# Side-chain changes in a nanobody modelled against a peptidase M15A domain

The starting design was a 116-residue nanobody (VHH) that had no well-defined placement on its target, a bacterial peptidase M15A C-terminal domain-containing protein. All structures and binding effects described here were computed, and none was measured.

Target sequence: MPKRRITEHFTMDELVFSQTALRLGIDNTPTAETQRNLVLLARFLEDVRALLGDSPLVISSGYRSPALNQRIGGSLNSAHMSGLAADFTVPAAGTVLQVCRVIERSGLGFEQLIHEFGGWVHLAIPPAGRAASRRVNSIFAGTGYMAGIRPKPTPIE

Starting nanobody: EVQLVESGGGLVQAGGSLRLSCAASGSTDGIVIMGWYRQAPGKQRVVVASIFFNGITEYSNSVKGRFTISRDNAKNTVYLQMNSLKPEDTAVYYCWLAFENRKEYWGQGTQVTVSS

Predicted structure:
Amino acid sequence: MPKRRITEHFTMDELVFSQTALRLGIDNTPTAETQRNLVLLARFLEDVRALLGDSPLVISSGYRSPALNQRIGGSLNSAHMSGLAADFTVPAAGTVLQVCRVIERSGLGFEQLIHEFGGWVHLAIPPAGRAASRRVNSIFAGTGYMAGIRPKPTPIE
Amino acid sequence: EVQLVESGGGLVQAGGSLRLSCAASGSTDGIVIMGWYRQAPGKQRVVVASIFFNGITEYSNSVKGRFTISRDNAKNTVYLQMNSLKPEDTAVYYCWLAFENRKEYWGQGTQVTVSS
Repeated sequence: MPKRRITEHFTMDELVFSQTALRLGIDNTPTAETQRNLVLLARFLEDVRALLGDSPLVISSGYRSPALNQRIGGSLNSAHMSGLAADFTVPAAGTVLQVCRVIERSGLGFEQLIHEFGGWVHLAIPPAGRAASRRVNSIFAGTGYMAGIRPKPTPIE
Repeated sequence: EVQLVESGGGLVQAGGSLRLSCAASGSTDGIVIMGWYRQAPGKQRVVVASIFFNGITEYSNSVKGRFTISRDNAKNTVYLQMNSLKPEDTAVYYCWLAFENRKEYWGQGTQVTVSS
């Protein structure tokens, strides 16, 4: 079976793959409209890849079908359900913190960038034709959302 | 709804070992991180170790090389093997987990006391 490569370094398969969906037997097939969004996402991720010295991105979550999103307790407005968000790491480029800071300091037009629990980057793009908001947050155990890209909290004392 | 049950704490001499367990039950689909935090008397709760869904682990500098976190996916259980224990490891140890939707759950805590 040929892989559905949509840009130089990204395939449709890796953007729709979900280990949770596979384990639970949940269909994670995107609609045609969502596939068009995933092409836009893949093009944006090529820019992120280039920004990070052509380091491979390791995608852990991209598209989430409504059934998958509901099962994992995701929001009804999740950009993952629209094919407009990906969670990833870039091990060859550094820690998740370092990667988040490089993306934040760039001129890239992301909608949302989140440093999640020290474990991955969450990046969303705006829908086609919409201006990017460039919202930046961090979240760690017990903190809720915090403004900006932050390191894991270190206790003072 | 998730319930966390910790076990394995207790009193141990310096240099000894303990193994903590934390079993997650209830609606466990979508867990992306499990981990251990500890709180010594009069201190803030701090991270000890985390294990991510993809198998990556992280440790605080104070426990690297002495503690090992692991996960049994079939049992939704996370373990903390604590070797070469020191009096400064004395704390209440809390199990913690987070879901893809960023919802978090904390255990009740289990006391670990390391005597010299």

Residues are numbered sequentially along each chain, not by an antibody scheme. Each mutant was compared with the template, meaning the best design up to that point.

## 1. N101->R

The binder change N101->R, in CDR3, was predicted to weaken binding. It replaced a small neutral amide with a long, positively charged side chain. Neither version could be placed reliably on the target, so no contact explained the loss.

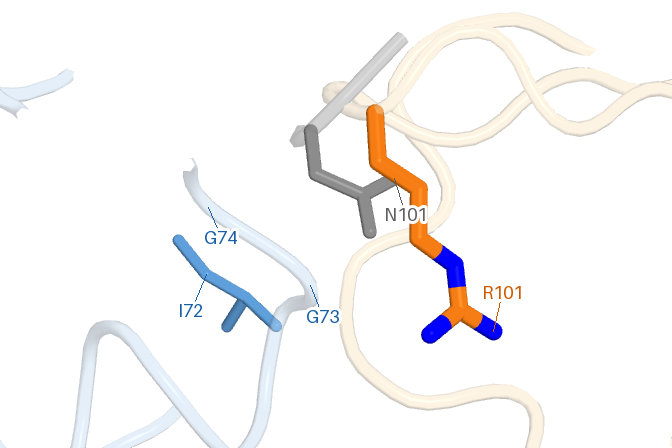
Close-up of N101->R with target I72, G73 and G74, showing the old side chain in gray, the new one in orange and target residues in blue. These views use one predicted model apiece and draw its polar contacts as dashes; the description keeps to bonds found in a majority of the models.

## 2. E104->K

With E104->K in CDR3, predicted affinity fell. The charge at this position went from negative to positive, but the binding mode remained uncertain and no charged partner could be identified.

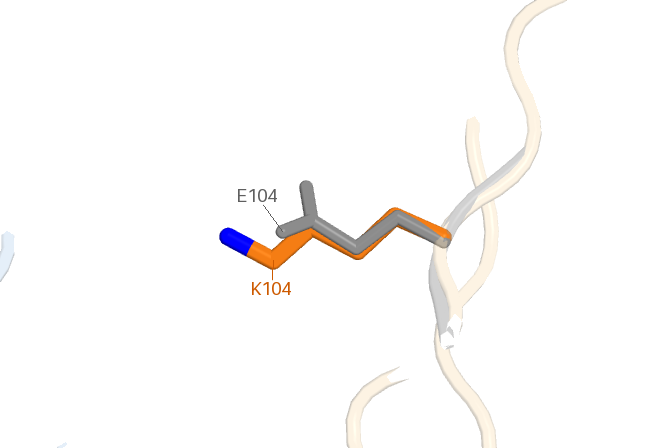
Close-up of E104->K, with the old binder laid onto the new pose and no target residue near enough to be drawn.

## 3. I33->L

I33->L, in CDR1, gave a predicted loss. Leucine kept the size and hydrophobicity of isoleucine while moving the branch point away from the backbone. Without a dependable model of either complex, the effect could not be traced to packing.

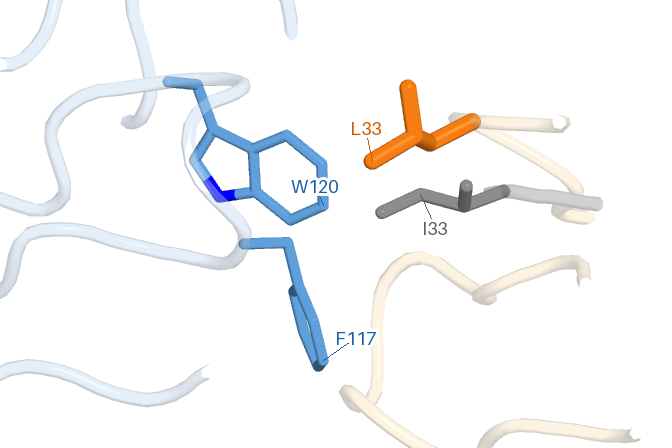
Close-up of I33->L with target F117 and W120.

## 4. R102->G

The CDR3 change R102->G was expected to hurt. Glycine removed a charged side chain and allowed more backbone freedom, but both placements were too uncertain to show whether either mattered.

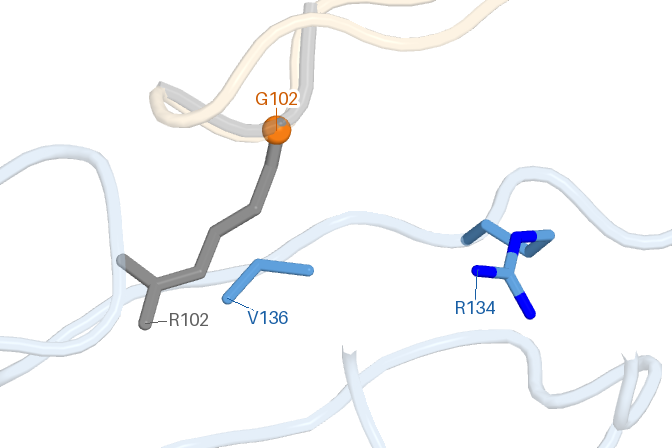
Close-up of R102->G with target R134 and V136, the old binder laid onto the new pose.

## 5. G30->W

Predicted affinity dropped with G30->W in CDR1. Exchanging the smallest residue for the largest can restrict a loop or crowd its neighbours. The complex remained poorly defined, leaving the cause open.

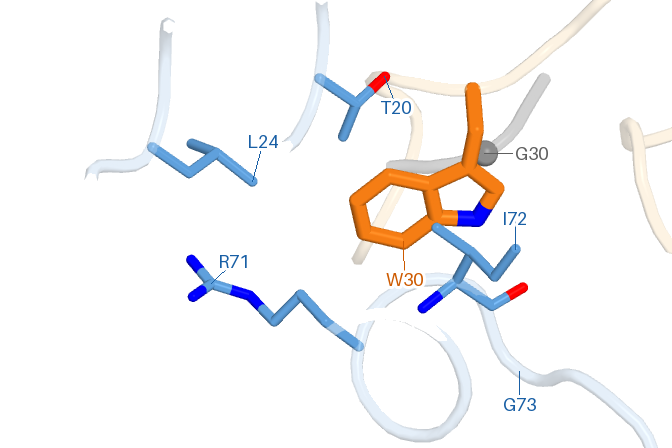
Close-up of G30->W with target T20, L24, R71, I72 and G73.

## 6. F53->Y

F53->Y, in CDR2, left predicted binding about the same. The aromatic ring gained a hydroxyl group, but the nanobody still had no settled position. The starting design remained the template.

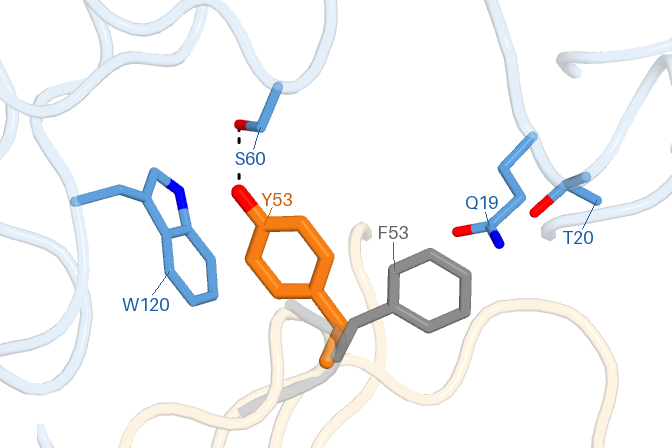
Close-up of F53->Y with target Q19, T20, S60 and W120.

## 7. A98->V

A98->V, in CDR3, produced a large predicted gain. With alanine the nanobody had lacked a reliable placement; with valine it had one, and V98 rested against F117 in a target loop. The two added methyl groups probably filled space beside the aromatic ring, supplying hydrophobic contact with little added flexibility. This mutant became the template.

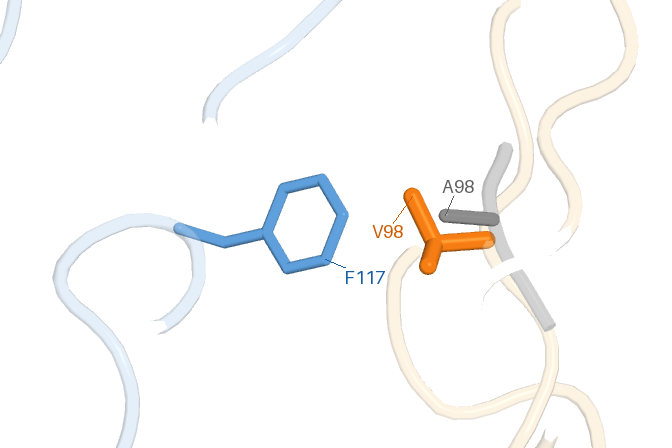
Close-up of A98->V with target F117.

## 8. D29->F

The CDR1 change D29->F was predicted to strengthen binding. D29 had formed salt bridges with target R23 and R71 and touched the helical residue L24. F29 gave up both salt bridges and lay against R23 and L24.

Exposed salt bridges often contribute little because water competes for both charges. A ring covering leucine and part of an arginine side chain was apparently worth more here. F29 was carried forward alongside V98.

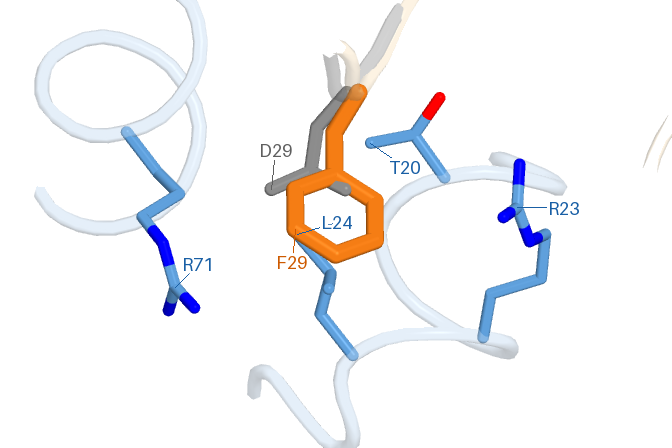
Close-up of D29->F with target T20, R23, L24 and R71.

## 9. E100->I

Predicted affinity fell sharply with E100->I in CDR3. Binder E100 had hydrogen-bonded to target T20 and packed against I72, both in helices. Isoleucine offered hydrophobic surface but no side-chain hydrogen bond, and the complex was no longer well defined. The polar contact may therefore have been important.

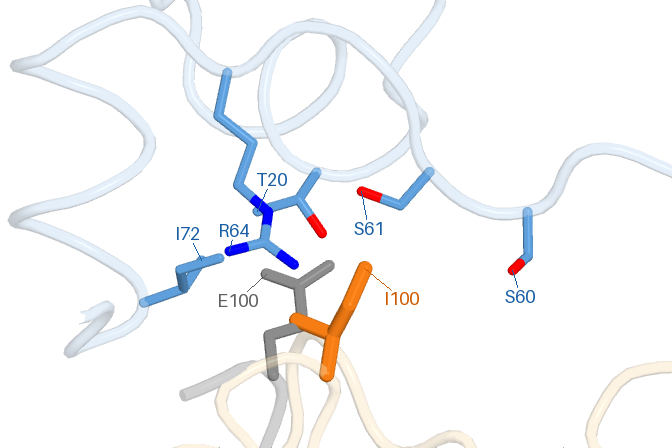
Close-up of E100->I with target T20, S60, S61, R64 and I72.

## 10. E100->M

E100->M also gave a large predicted loss. Methionine is unbranched and roughly matches the reach of glutamate, yet the nanobody again lost its placement. Length and flexibility seemed insufficient without the carboxylate that had engaged target T20.

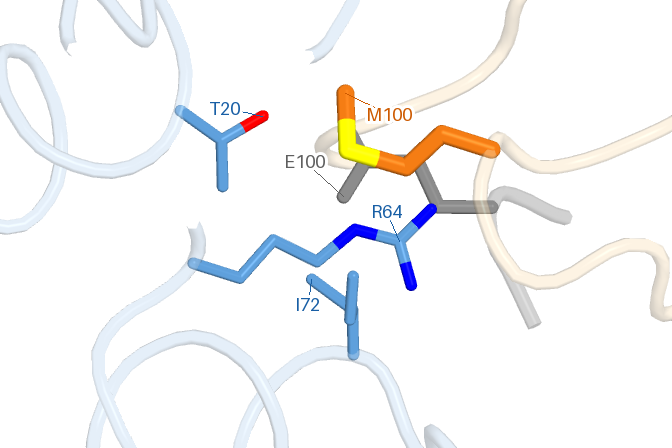
Close-up of E100->M with target T20, R64 and I72.

## 11. E100->T

The change E100->T was expected to hurt considerably, and it left the binding mode uncertain. Threonine can form hydrogen bonds, but it is short and uncharged. Together, the three replacements suggested that this position needed glutamate's combination of reach and a charged acceptor for target T20. E100 was retained.

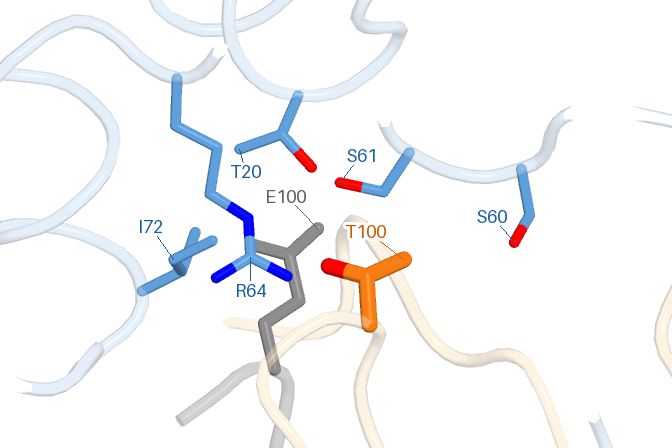
Close-up of E100->T with target T20, S60, S61, R64 and I72.

## 12. E58->S

In CDR2, E58->S was predicted to weaken binding greatly. E58 had formed a salt bridge with K152 in a target loop. Serine had neither the charge nor the length to reproduce it, and no reliable placement remained. Unlike the salt bridges at binder position 29, this one appeared to matter, although serine also offered no large packing surface in exchange.

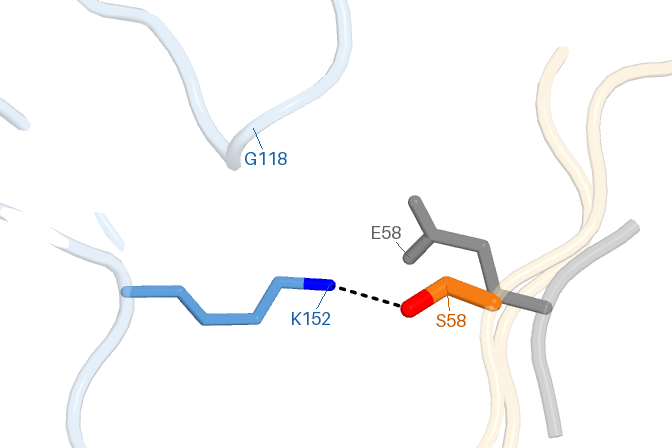
Close-up of E58->S with target G118 and K152.

## 13. F29->W

Predicted affinity was essentially unchanged by F29->W in CDR1. Tryptophan leaned on target R23 and L24 as phenylalanine had, while elsewhere the contact between binder framework residue V46 and target E157 disappeared. Either aromatic ring seemed adequate for this patch, and the template kept F29.

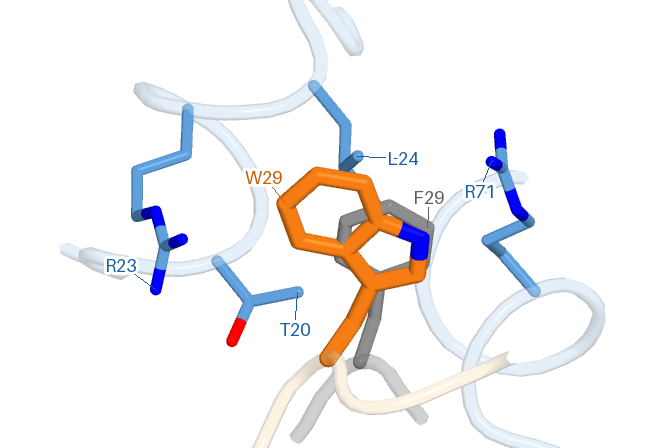
Close-up of F29->W with target T20, R23, L24 and R71.

## 14. I33->F

A large predicted loss followed I33->F in CDR1. In the template, I33 had nestled against target F117 and W120, whereas the mutant could not be positioned with confidence. The rigid, larger ring may have fitted poorly beside these two aromatics. Since leucine had also been unfavorable in the starting design, isoleucine's shape probably mattered beyond its hydrophobicity.

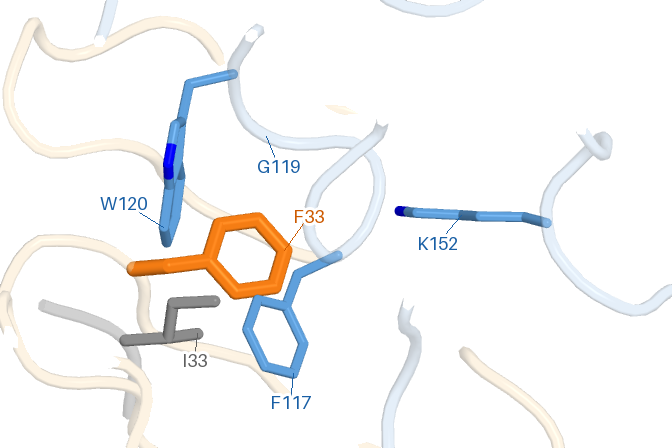
Close-up of I33->F with target F117, G119, W120 and K152.

## 15. W96->R

W96->R, at the base of CDR3, lowered predicted affinity substantially. W96 had covered target F117 and A141, both loop residues, and its replacement left the complex ill defined. Arginine probably suited this site poorly because it removed a broad ring and brought a charge to a nonpolar patch.

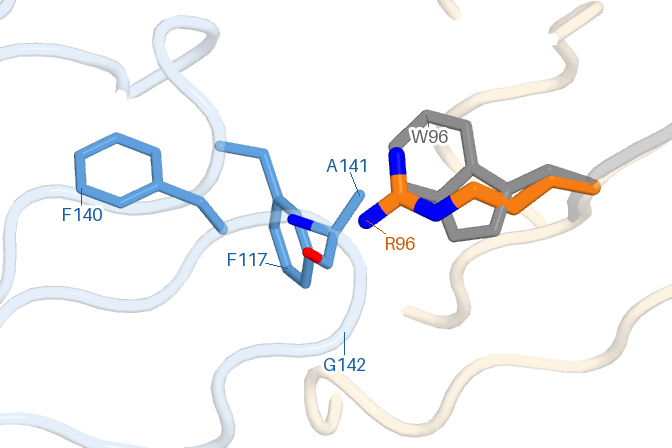
Close-up of W96->R with target F117, F140, A141 and G142, the mutant laid onto the earlier design's pose.

## 16. V32->L

Predicted affinity rose with V32->L in CDR1. Both side chains contacted W120, on a target strand, so no new partner accounted for the gain. Leucine's extra carbon and longer reach may have improved the fit against the indole ring. L32 joined F29 and V98 in the template.

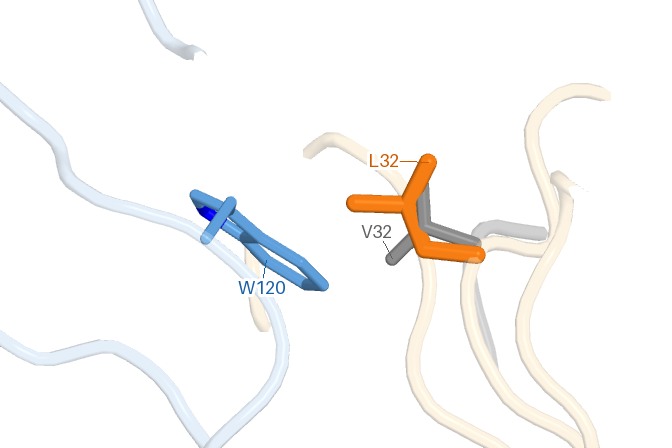
Close-up of V32->L with target W120.

## 17. R102->G

Made in the current template, the CDR3 change R102->G gave a large predicted loss. R102 had formed salt bridges with target D87 and E116 and packed against W120, all on strands, although it also lay near the like-charged R64. Glycine removed these contacts, and the nanobody lost its defined placement. The acidic partners and ring contact apparently outweighed any repulsion, and added loop flexibility may have contributed. The direction matched that of mutant 4.

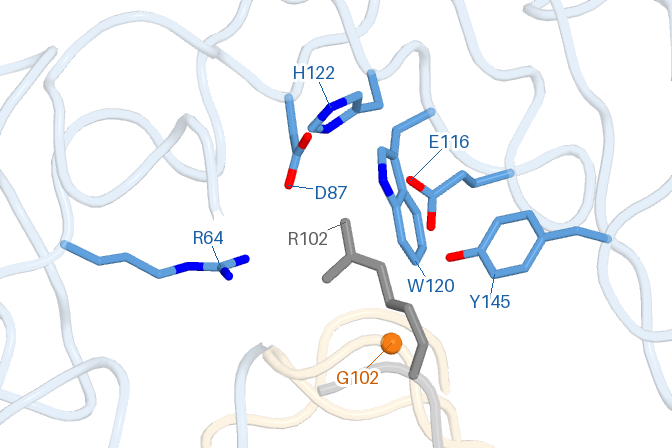
Close-up of R102->G with target R64, D87, E116, W120, H122 and Y145.

## The best design

Mutant 16 was the best design overall, carrying A98->V, D29->F and V32->L. Its predicted binding was far stronger than that of the starting nanobody, and its modelled interface was well defined.

Final nanobody: EVQLVESGGGLVQAGGSLRLSCAASGSTFGILIMGWYRQAPGKQRVVVASIFFNGITEYSNSVKGRFTISRDNAKNTVYLQMNSLKPEDTAVYYCWLVFENRKEYWGQGTQVTVSS

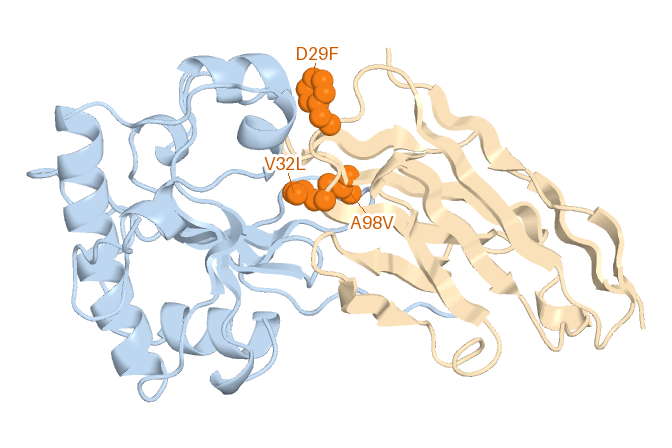
The whole final complex, with the target in pale blue, the binder in pale orange and side chains that differ from the start as orange spheres.

## What the predictions favor

The predictions favored well-fitted hydrophobic side chains around target F117 and W120. On the binder, these were valine at 98 against F117, tryptophan at 96 against F117 and A141, isoleucine at 33 against both aromatics, and leucine at 32 against W120. Binder position 29 favored an aromatic ring beside target L24, with tryptophan no better than phenylalanine. In the final model, F29 contacted L24 and R71.

Three charged binder residues appeared to anchor this core: E100 hydrogen-bonded to target T20, E58 paired with K152, and R102 paired with D87 and E116. Binder F52 and F53 added packing on target W120, while Y37 and W106 met A141. Binder N101 and E104 hydrogen-bonded to the target backbone at I72/G73 and G142, respectively. The contributions of these additional contacts were not isolated in the final binding mode.

The predictions argued against removing the charge at binder positions 58, 100 or 102, putting arginine at 96, or exchanging I33 for leucine or phenylalanine. Small increases in aliphatic size at 32 and 98 were expected to help, but added hydrophobicity was not favored everywhere and did not substitute for glutamate at 100.